The target, a DUF1905 domain-containing protein from Micrococcaceae: MSESYEFRAPLWLYPGESAWHFITLPVDIADEIREESAGFRRGFGSVKVTADIAGHQWQTSIFPDTGSGSYLLPVKRAVRAAARIAAGDDVDVRLVVITT

The starting binder, a nanobody (VHH): EVQLVESGGGVVQPGGSLRLSCAASGFTSSIIWMSWVRQAPGKGPEWVSSILPPRNSKLYADSVKGRFTISRDNSKNTLYLQMNSLRPEDTALYYCAKEDVSDDGDKTYSSQGTLVTVSS

Folding the sequences together gives this model.
């Protein structure tokens, strides 16, 4: 049964041609997700999640990041616009791991 | 149309080496997380290795660390897996997978696979 993970973290801009935006999960949240998803990671290293920011839900993947020891959550332009967030903002996030 | 085409599989003795390639085409340019996955006969899929472009993070399953090396040639949009010191338990269908994390979409693609057999 999937757990709900809640945290607050800054949205940051990856410099580059595509202007990607990410949120780095707090390490303690990442550790819990690694434990929950251990059986599911046999398929891929990423973890599929339902993410919620300011009531806007979407499905995506979070990606391991060795630099932080955590996961990166990509935040699409449509979500940023709907939630009215920008790079540098602290963002409240809720994630639910997708087990199927 | 996005296509992933892998090659480089075959039969090799224990301790031998193989290099797998996965060429991607039809992408519109994005930050792309690419992975190698293997599936041994009668088993579920097992993640092997991934590379994430924003920081060039290279990740490996514990079972392959020190023996396998993932790399990417961005100019050819090709992912590689160098497999050294191969063991019989590495026998599996190996395929590549790509997650497109661009602002325009969040899509997962996978190839059909290439068989690696390690036996004496």

The site combined strand residues of the target, including F22, F63, P64 and P74, with loops carrying Y14, W20 and F44, and a helix carrying R77 and R80. In the starting complex, the binder's framework residues S35, V37, W47 and A97 surrounded target F44. Binder W33 in CDR1, L52 in CDR2 and V101 in CDR3 converged on target F63, while binder R55 and D103 formed salt bridges with target D65 and R80, respectively. Numbering runs sequentially along each chain and follows no antibody scheme. Every structure and binding effect described here was predicted by computation, not measured.

The first step, G105A in CDR3, was predicted to impair binding. The glycine had only grazed target K76, and with alanine the binder could not be placed reliably on the target. So faint a contact did not explain the result. The starting design remained the current lead.

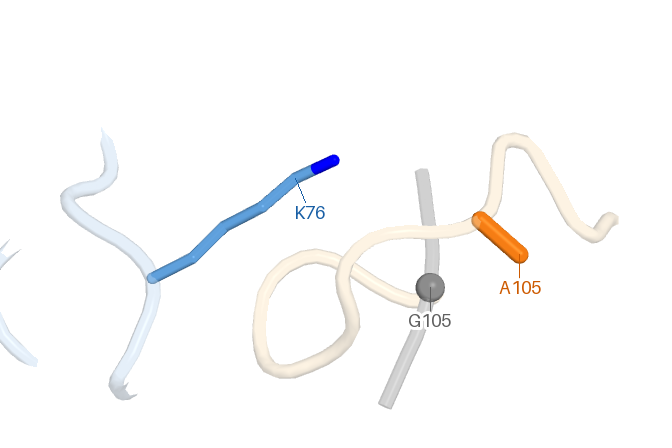
G105A near target K76, with the old side chain in gray, the new one in orange and target residues in blue. The close-ups each come from a single predicted structure, whose polar contacts are dashed; some don't hold up in repeat predictions, and the text doesn't count them.

V101F, also in CDR3, gave a predicted loss. The valine had rested against target W20, F63 and P74, whereas the phenylalanine variant had no dependable modelled complex. An aromatic ring may have been too bulky for that space, and valine stayed.

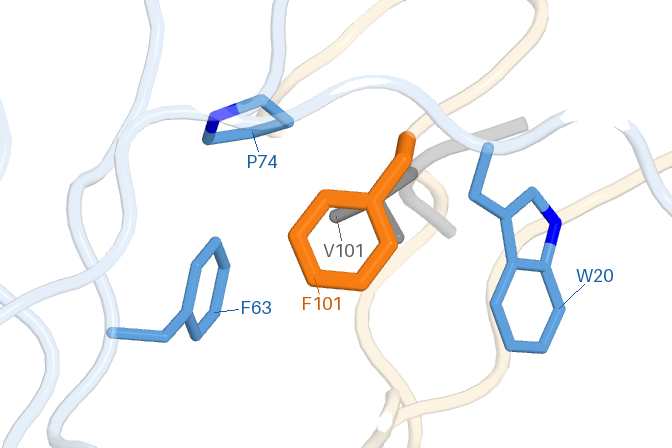
V101F with target W20, F63 and P74.

With V101T, the modelled interaction got weaker. The binder's placement was again uncertain, and the edit was dropped. Threonine has nearly the shape of valine but trades a methyl for a hydroxyl, which suggested that the patch formed by target W20, F63 and P74 preferred a nonpolar partner.

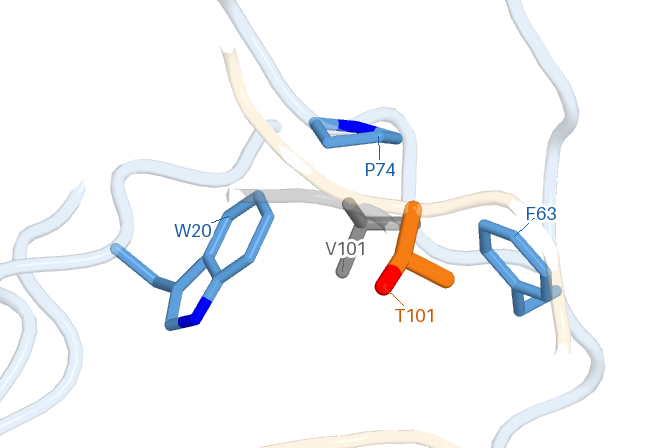
V101T with target W20, F63 and P74.

P54V in CDR2 was predicted to improve binding. Valine preserved the proline's backbone hydrogen bond and packing with target Y14, and also reached target F22. Elsewhere, binder S35 gained a hydrogen bond to the backbone of target F44. A branched aliphatic group plausibly covered the aromatic surface better than the proline ring had. This design became the current lead.

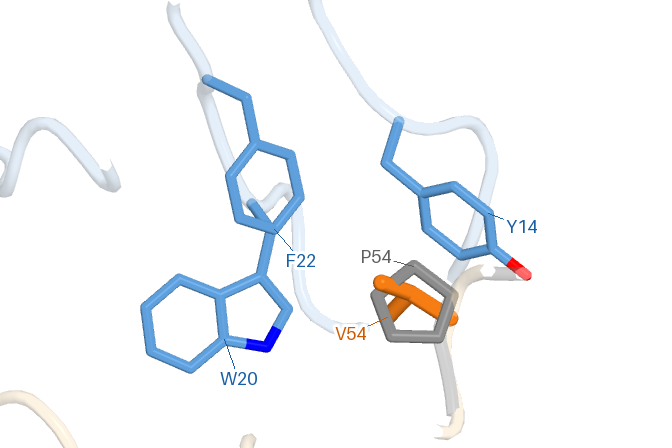
P54V with target Y14, W20 and F22.

The next step, S30N/P53V, spanned CDR1 and CDR2 and brought a predicted gain. Binder S30 had lain against target W20, while N30 only skimmed target S18 and W20. Neither residue at position 53 held a steady contact, although binder L59 picked up packing with target T66. These contacts did not show which edit mattered, and both were carried forward.

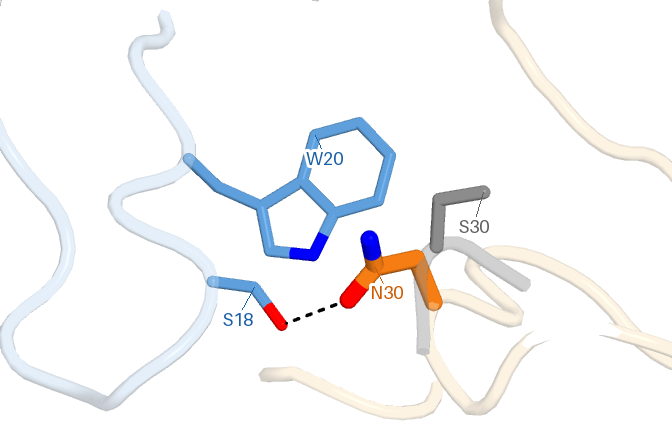
S30N with target S18 and W20.

S35N, in the framework just after CDR1, was predicted to destabilize the complex. Asparagine still touched target F44 but lacked the serine's hydrogen bond to its backbone. Binder V37 also lost contact with F44, and binder W47 lost both its hydrogen bond to that backbone and its packing with target G45. The longer side chain probably displaced the target loop, so serine was retained.

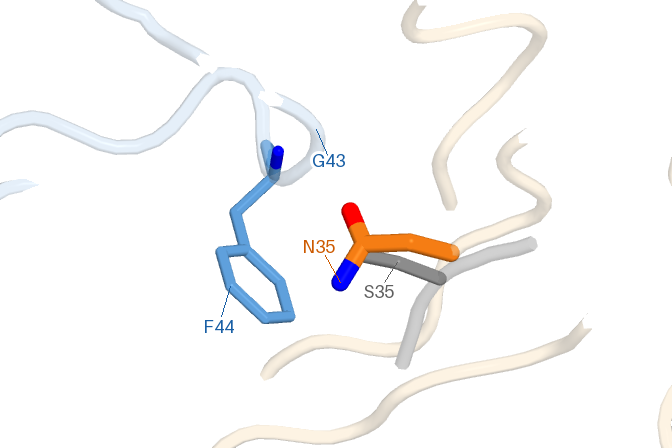
S35N with target G43 and F44.

G105A, now made on the current lead, was predicted to be tolerated, with essentially no change. Like glycine, alanine merely brushed target K76. In CDR2, binder L52 and R55 lost contact with target L72, and S57 lost a hydrogen bond to the backbone of target T66. The edit was not adopted. Its contrast with the first step suggested that an edit's effect can depend on the surrounding sequence.

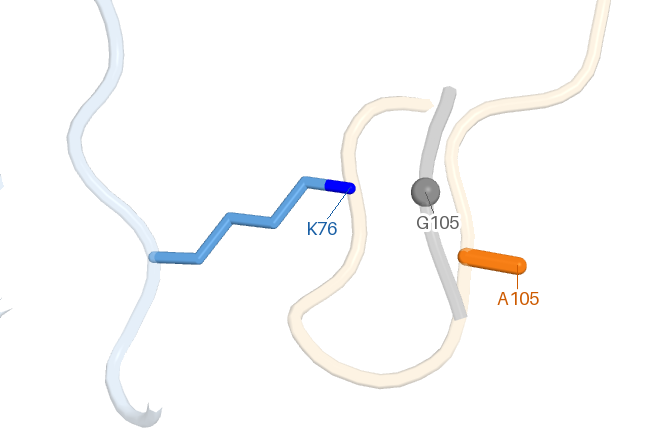
G105A near target K76, with the old binder laid onto the new pose.

W33F in CDR1 was predicted to be advantageous. Phenylalanine kept the packing against target G45, S46, F63 and P64, while giving up the tryptophan's hydrogen bond to the backbone of target F44. Binder V53 now met target W20, V54 met target L72, and V101 formed a backbone hydrogen bond to W20. In exchange, binder S50 and V54 lost hydrogen bonds to target F44 and Y14, and R55 left target W12. The smaller ring may have let neighboring loops settle more closely. The edit joined the current lead.

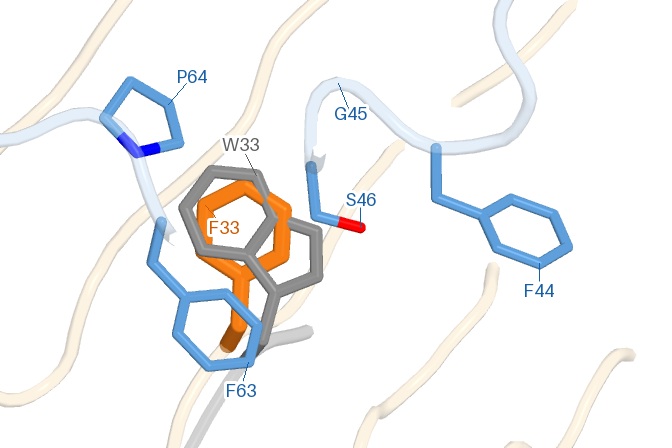
W33F with target F44, G45, S46, F63 and P64.

Restoring the original proline with V53P produced a predicted loss. Proline did not maintain the valine's contact with target W20. Binder V101 lost its backbone hydrogen bond to W20, and binder R55 replaced V54 against target L72. This isolated edit supported a contribution from V53, at least alongside F33, and valine was kept.

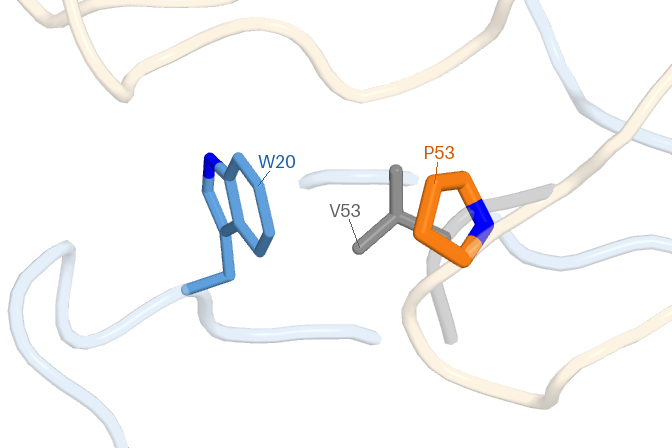
V53P with target W20.

S50L, at the base of CDR2, was predicted to be severely damaging. Serine had sat at the margin of contact with target F44 and P64, and leucine yielded no trustworthy arrangement of the complex. Light contact need not mean spare room, and this position was probably too confined for leucine. The current lead stood.

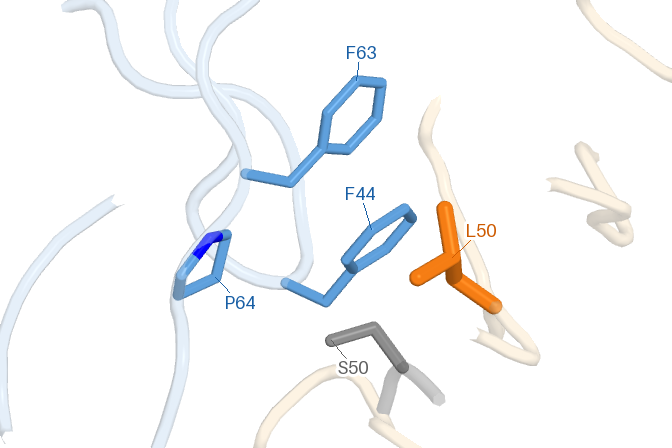
S50L with target F44, F63 and P64.

The CDR1 pair S29Q/I32V made the modelled interaction weaker. Position 29 stayed peripheral, with glutamine glancing off target S18 and W20. Binder I32 had nestled against target W20, F22 and F63, but V32 made no lasting contact, and binder I31 engaged target W20, F22 and P74 instead. Binder N30 also lost a hydrogen bond to target S18. A shift of the loop seemed likely, though neither edit was tested alone. Both were discarded.

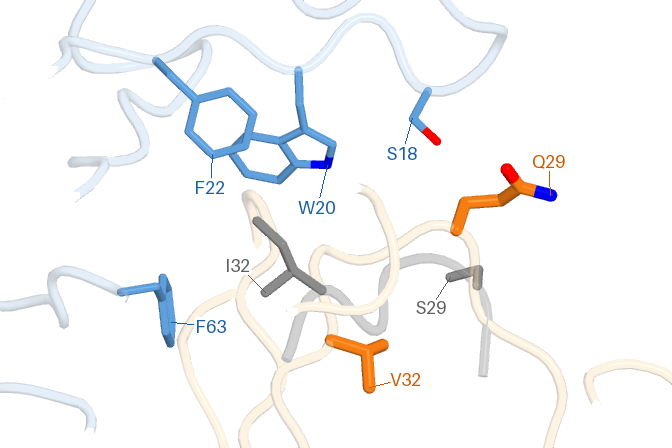
S29Q/I32V with target S18, W20, F22 and F63.

I32M/F33L, in the same loop, was predicted to impair binding. Methionine retained the isoleucine's aromatic partners. Leucine touched target F44 and F63 but no longer covered G45, S46 and P64, and the hydrogen bond from binder N30 to target S18 disappeared. New contacts from binder S50 and V54 evidently did not compensate. A flat ring may suit this surface better, but methionine's flexibility could also have carried a cost. Neither edit was kept.

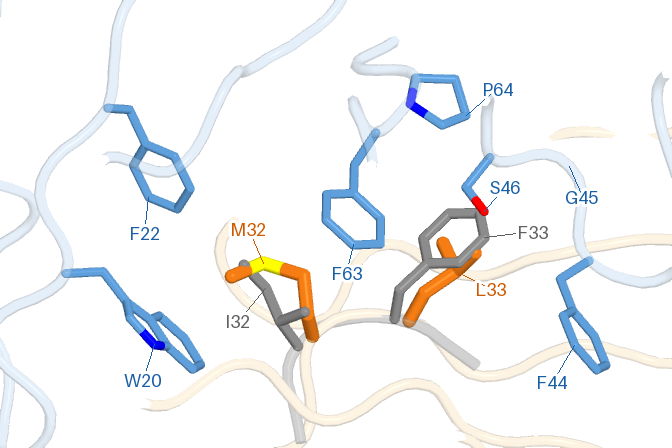
I32M/F33L with target W20, F22, F44, G45, S46, F63 and P64.

For V101Y in CDR3, the outcome was a predicted loss. Tyrosine kept the backbone hydrogen bond to target W20, lay against W20, P74 and K76, and added hydrogen bonds to the backbone of target V75 and K76. However, it abandoned target F63. Together with the phenylalanine and threonine variants, this suggested that a compact, nonpolar fit mattered more than added hydrogen bonds. Valine remained.

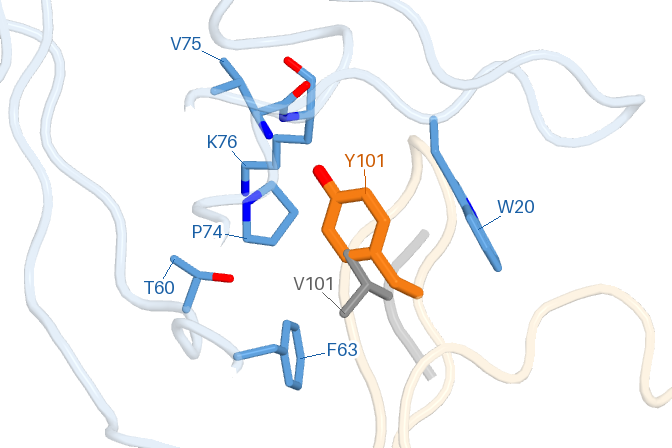
V101Y with target W20, T60, F63, P74, V75 and K76.

At the adjacent position, D100S was predicted to stabilize the complex. Neither aspartate nor serine had a persistent target partner, so the contacts offered no explanation. Removing a charge from the acidic CDR3 might have favored its bound shape. The edit entered the current lead.

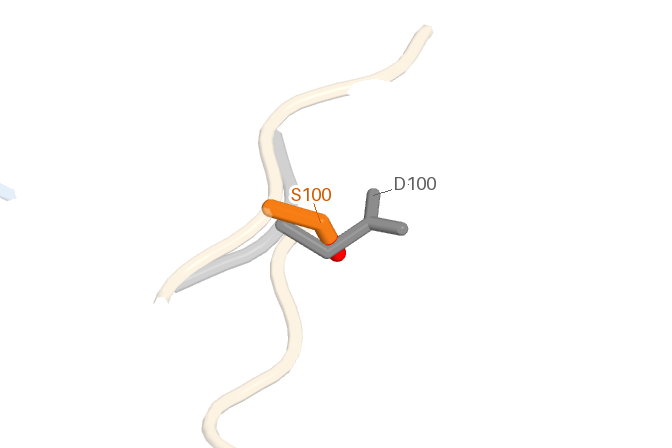
D100S, with no target residue close enough to be drawn.

F33L/R55E led to a large predicted loss. Leucine again left target G45, S46 and P64 uncovered. Binder R55 had formed a salt bridge with target D65, whereas glutamate only hovered near target Y14 and D65, and binder S57 and L59 lost interactions with target T66. Placing like charges together plausibly added to any cost of leucine, although R55E was never isolated. The pair was rejected.

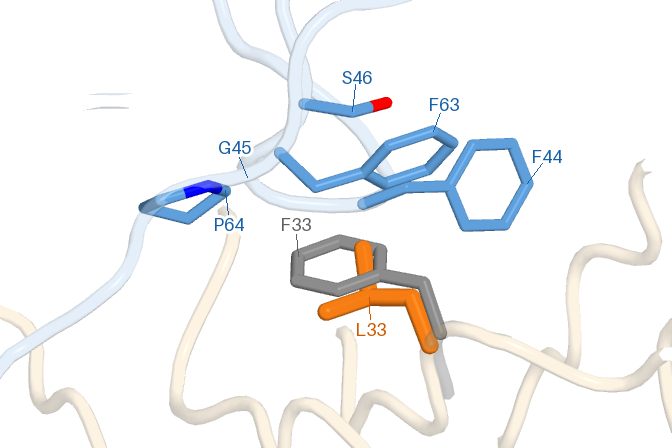
F33L with target F44, G45, S46, F63 and P64.

D103P in CDR3 was predicted to be damaging. Aspartate had leaned against target R77 and hydrogen-bonded to its backbone, while proline had no stable contact. Proline lacks both a polar side chain and a backbone NH, and it may also have bent the loop away. Binder S50 regained a hydrogen bond to the backbone of target F44, but the edit was not retained.

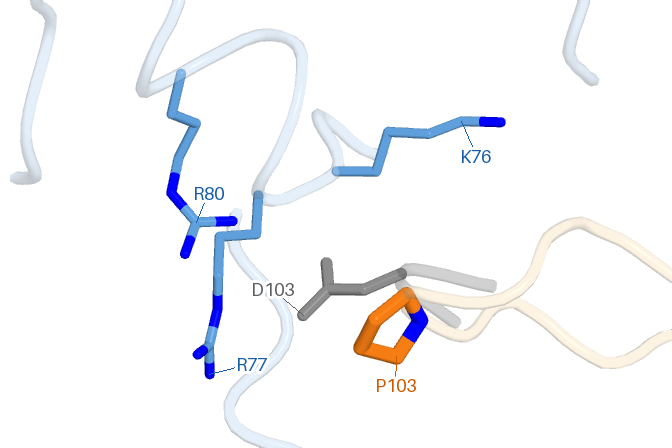
D103P with target K76, R77 and R80.

With V53S in CDR2, the modelled interaction got much weaker. Serine failed to hold the valine's contact with target W20, and CDR1 rearranged: binder I31 replaced I32 against target W20 and F22, and binder S29 replaced N30 in hydrogen bonding to target S18. Taken with the proline result, this suggested that valine helped organize the packing around W20. The current lead was unchanged.

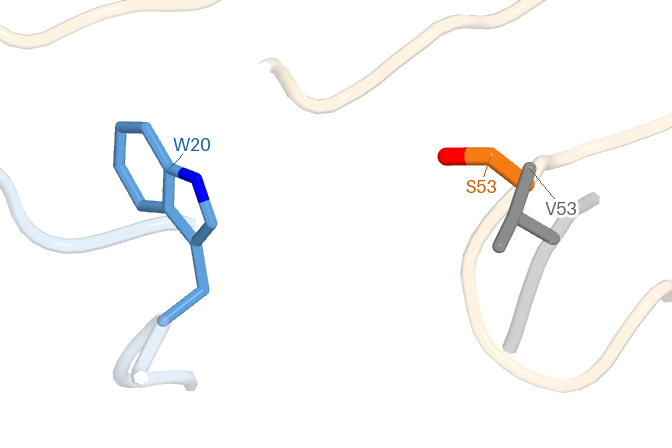
V53S with target W20.

The best design overall carried S30N/W33F/P53V/P54V/D100S, with a confidently modelled interface and a large predicted gain over the start: EVQLVESGGGVVQPGGSLRLSCAASGFTSNIIFMSWVRQAPGKGPEWVSSILVVRNSKLYADSVKGRFTISRDNSKNTLYLQMNSLRPEDTALYYCAKESVSDDGDKTYSSQGTLVTVSS

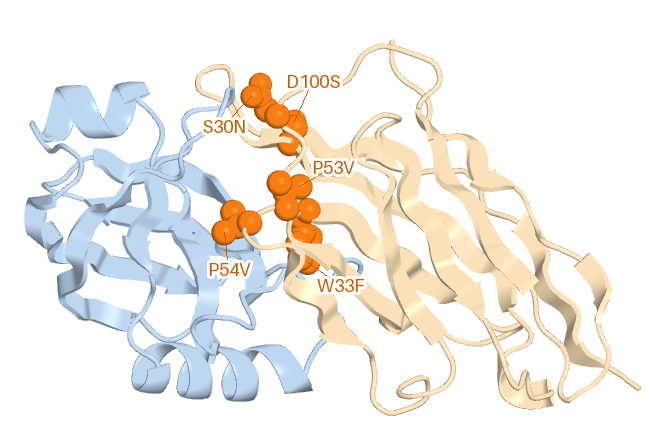
The whole final complex, with the target in pale blue, the binder in pale orange and the side chains that differ from the start as orange spheres.

For this target, the predictions favored closely fitted nonpolar side chains over the aromatic surface of Y14, W20, F22 and F63. On the binder, that meant isoleucine at 32, phenylalanine at 33 and valine at 53, 54 and 101. Target F44 was best accommodated by binder V37, W47 and A97, with small serines at 35 and 50. Around this core, the favored design kept R55 opposite target D65 and D103 against target R77, with N30 hydrogen-bonded to target S18 and an uncharged serine at 100.

The predictions disfavored larger residues at binder positions 35 and 50, aromatic or polar replacements at 101, serine or proline at 53, and proline at 103. Valine or methionine at 32, leucine at 33 and charge reversal at 55 also looked best avoided, although that evidence came only from paired edits.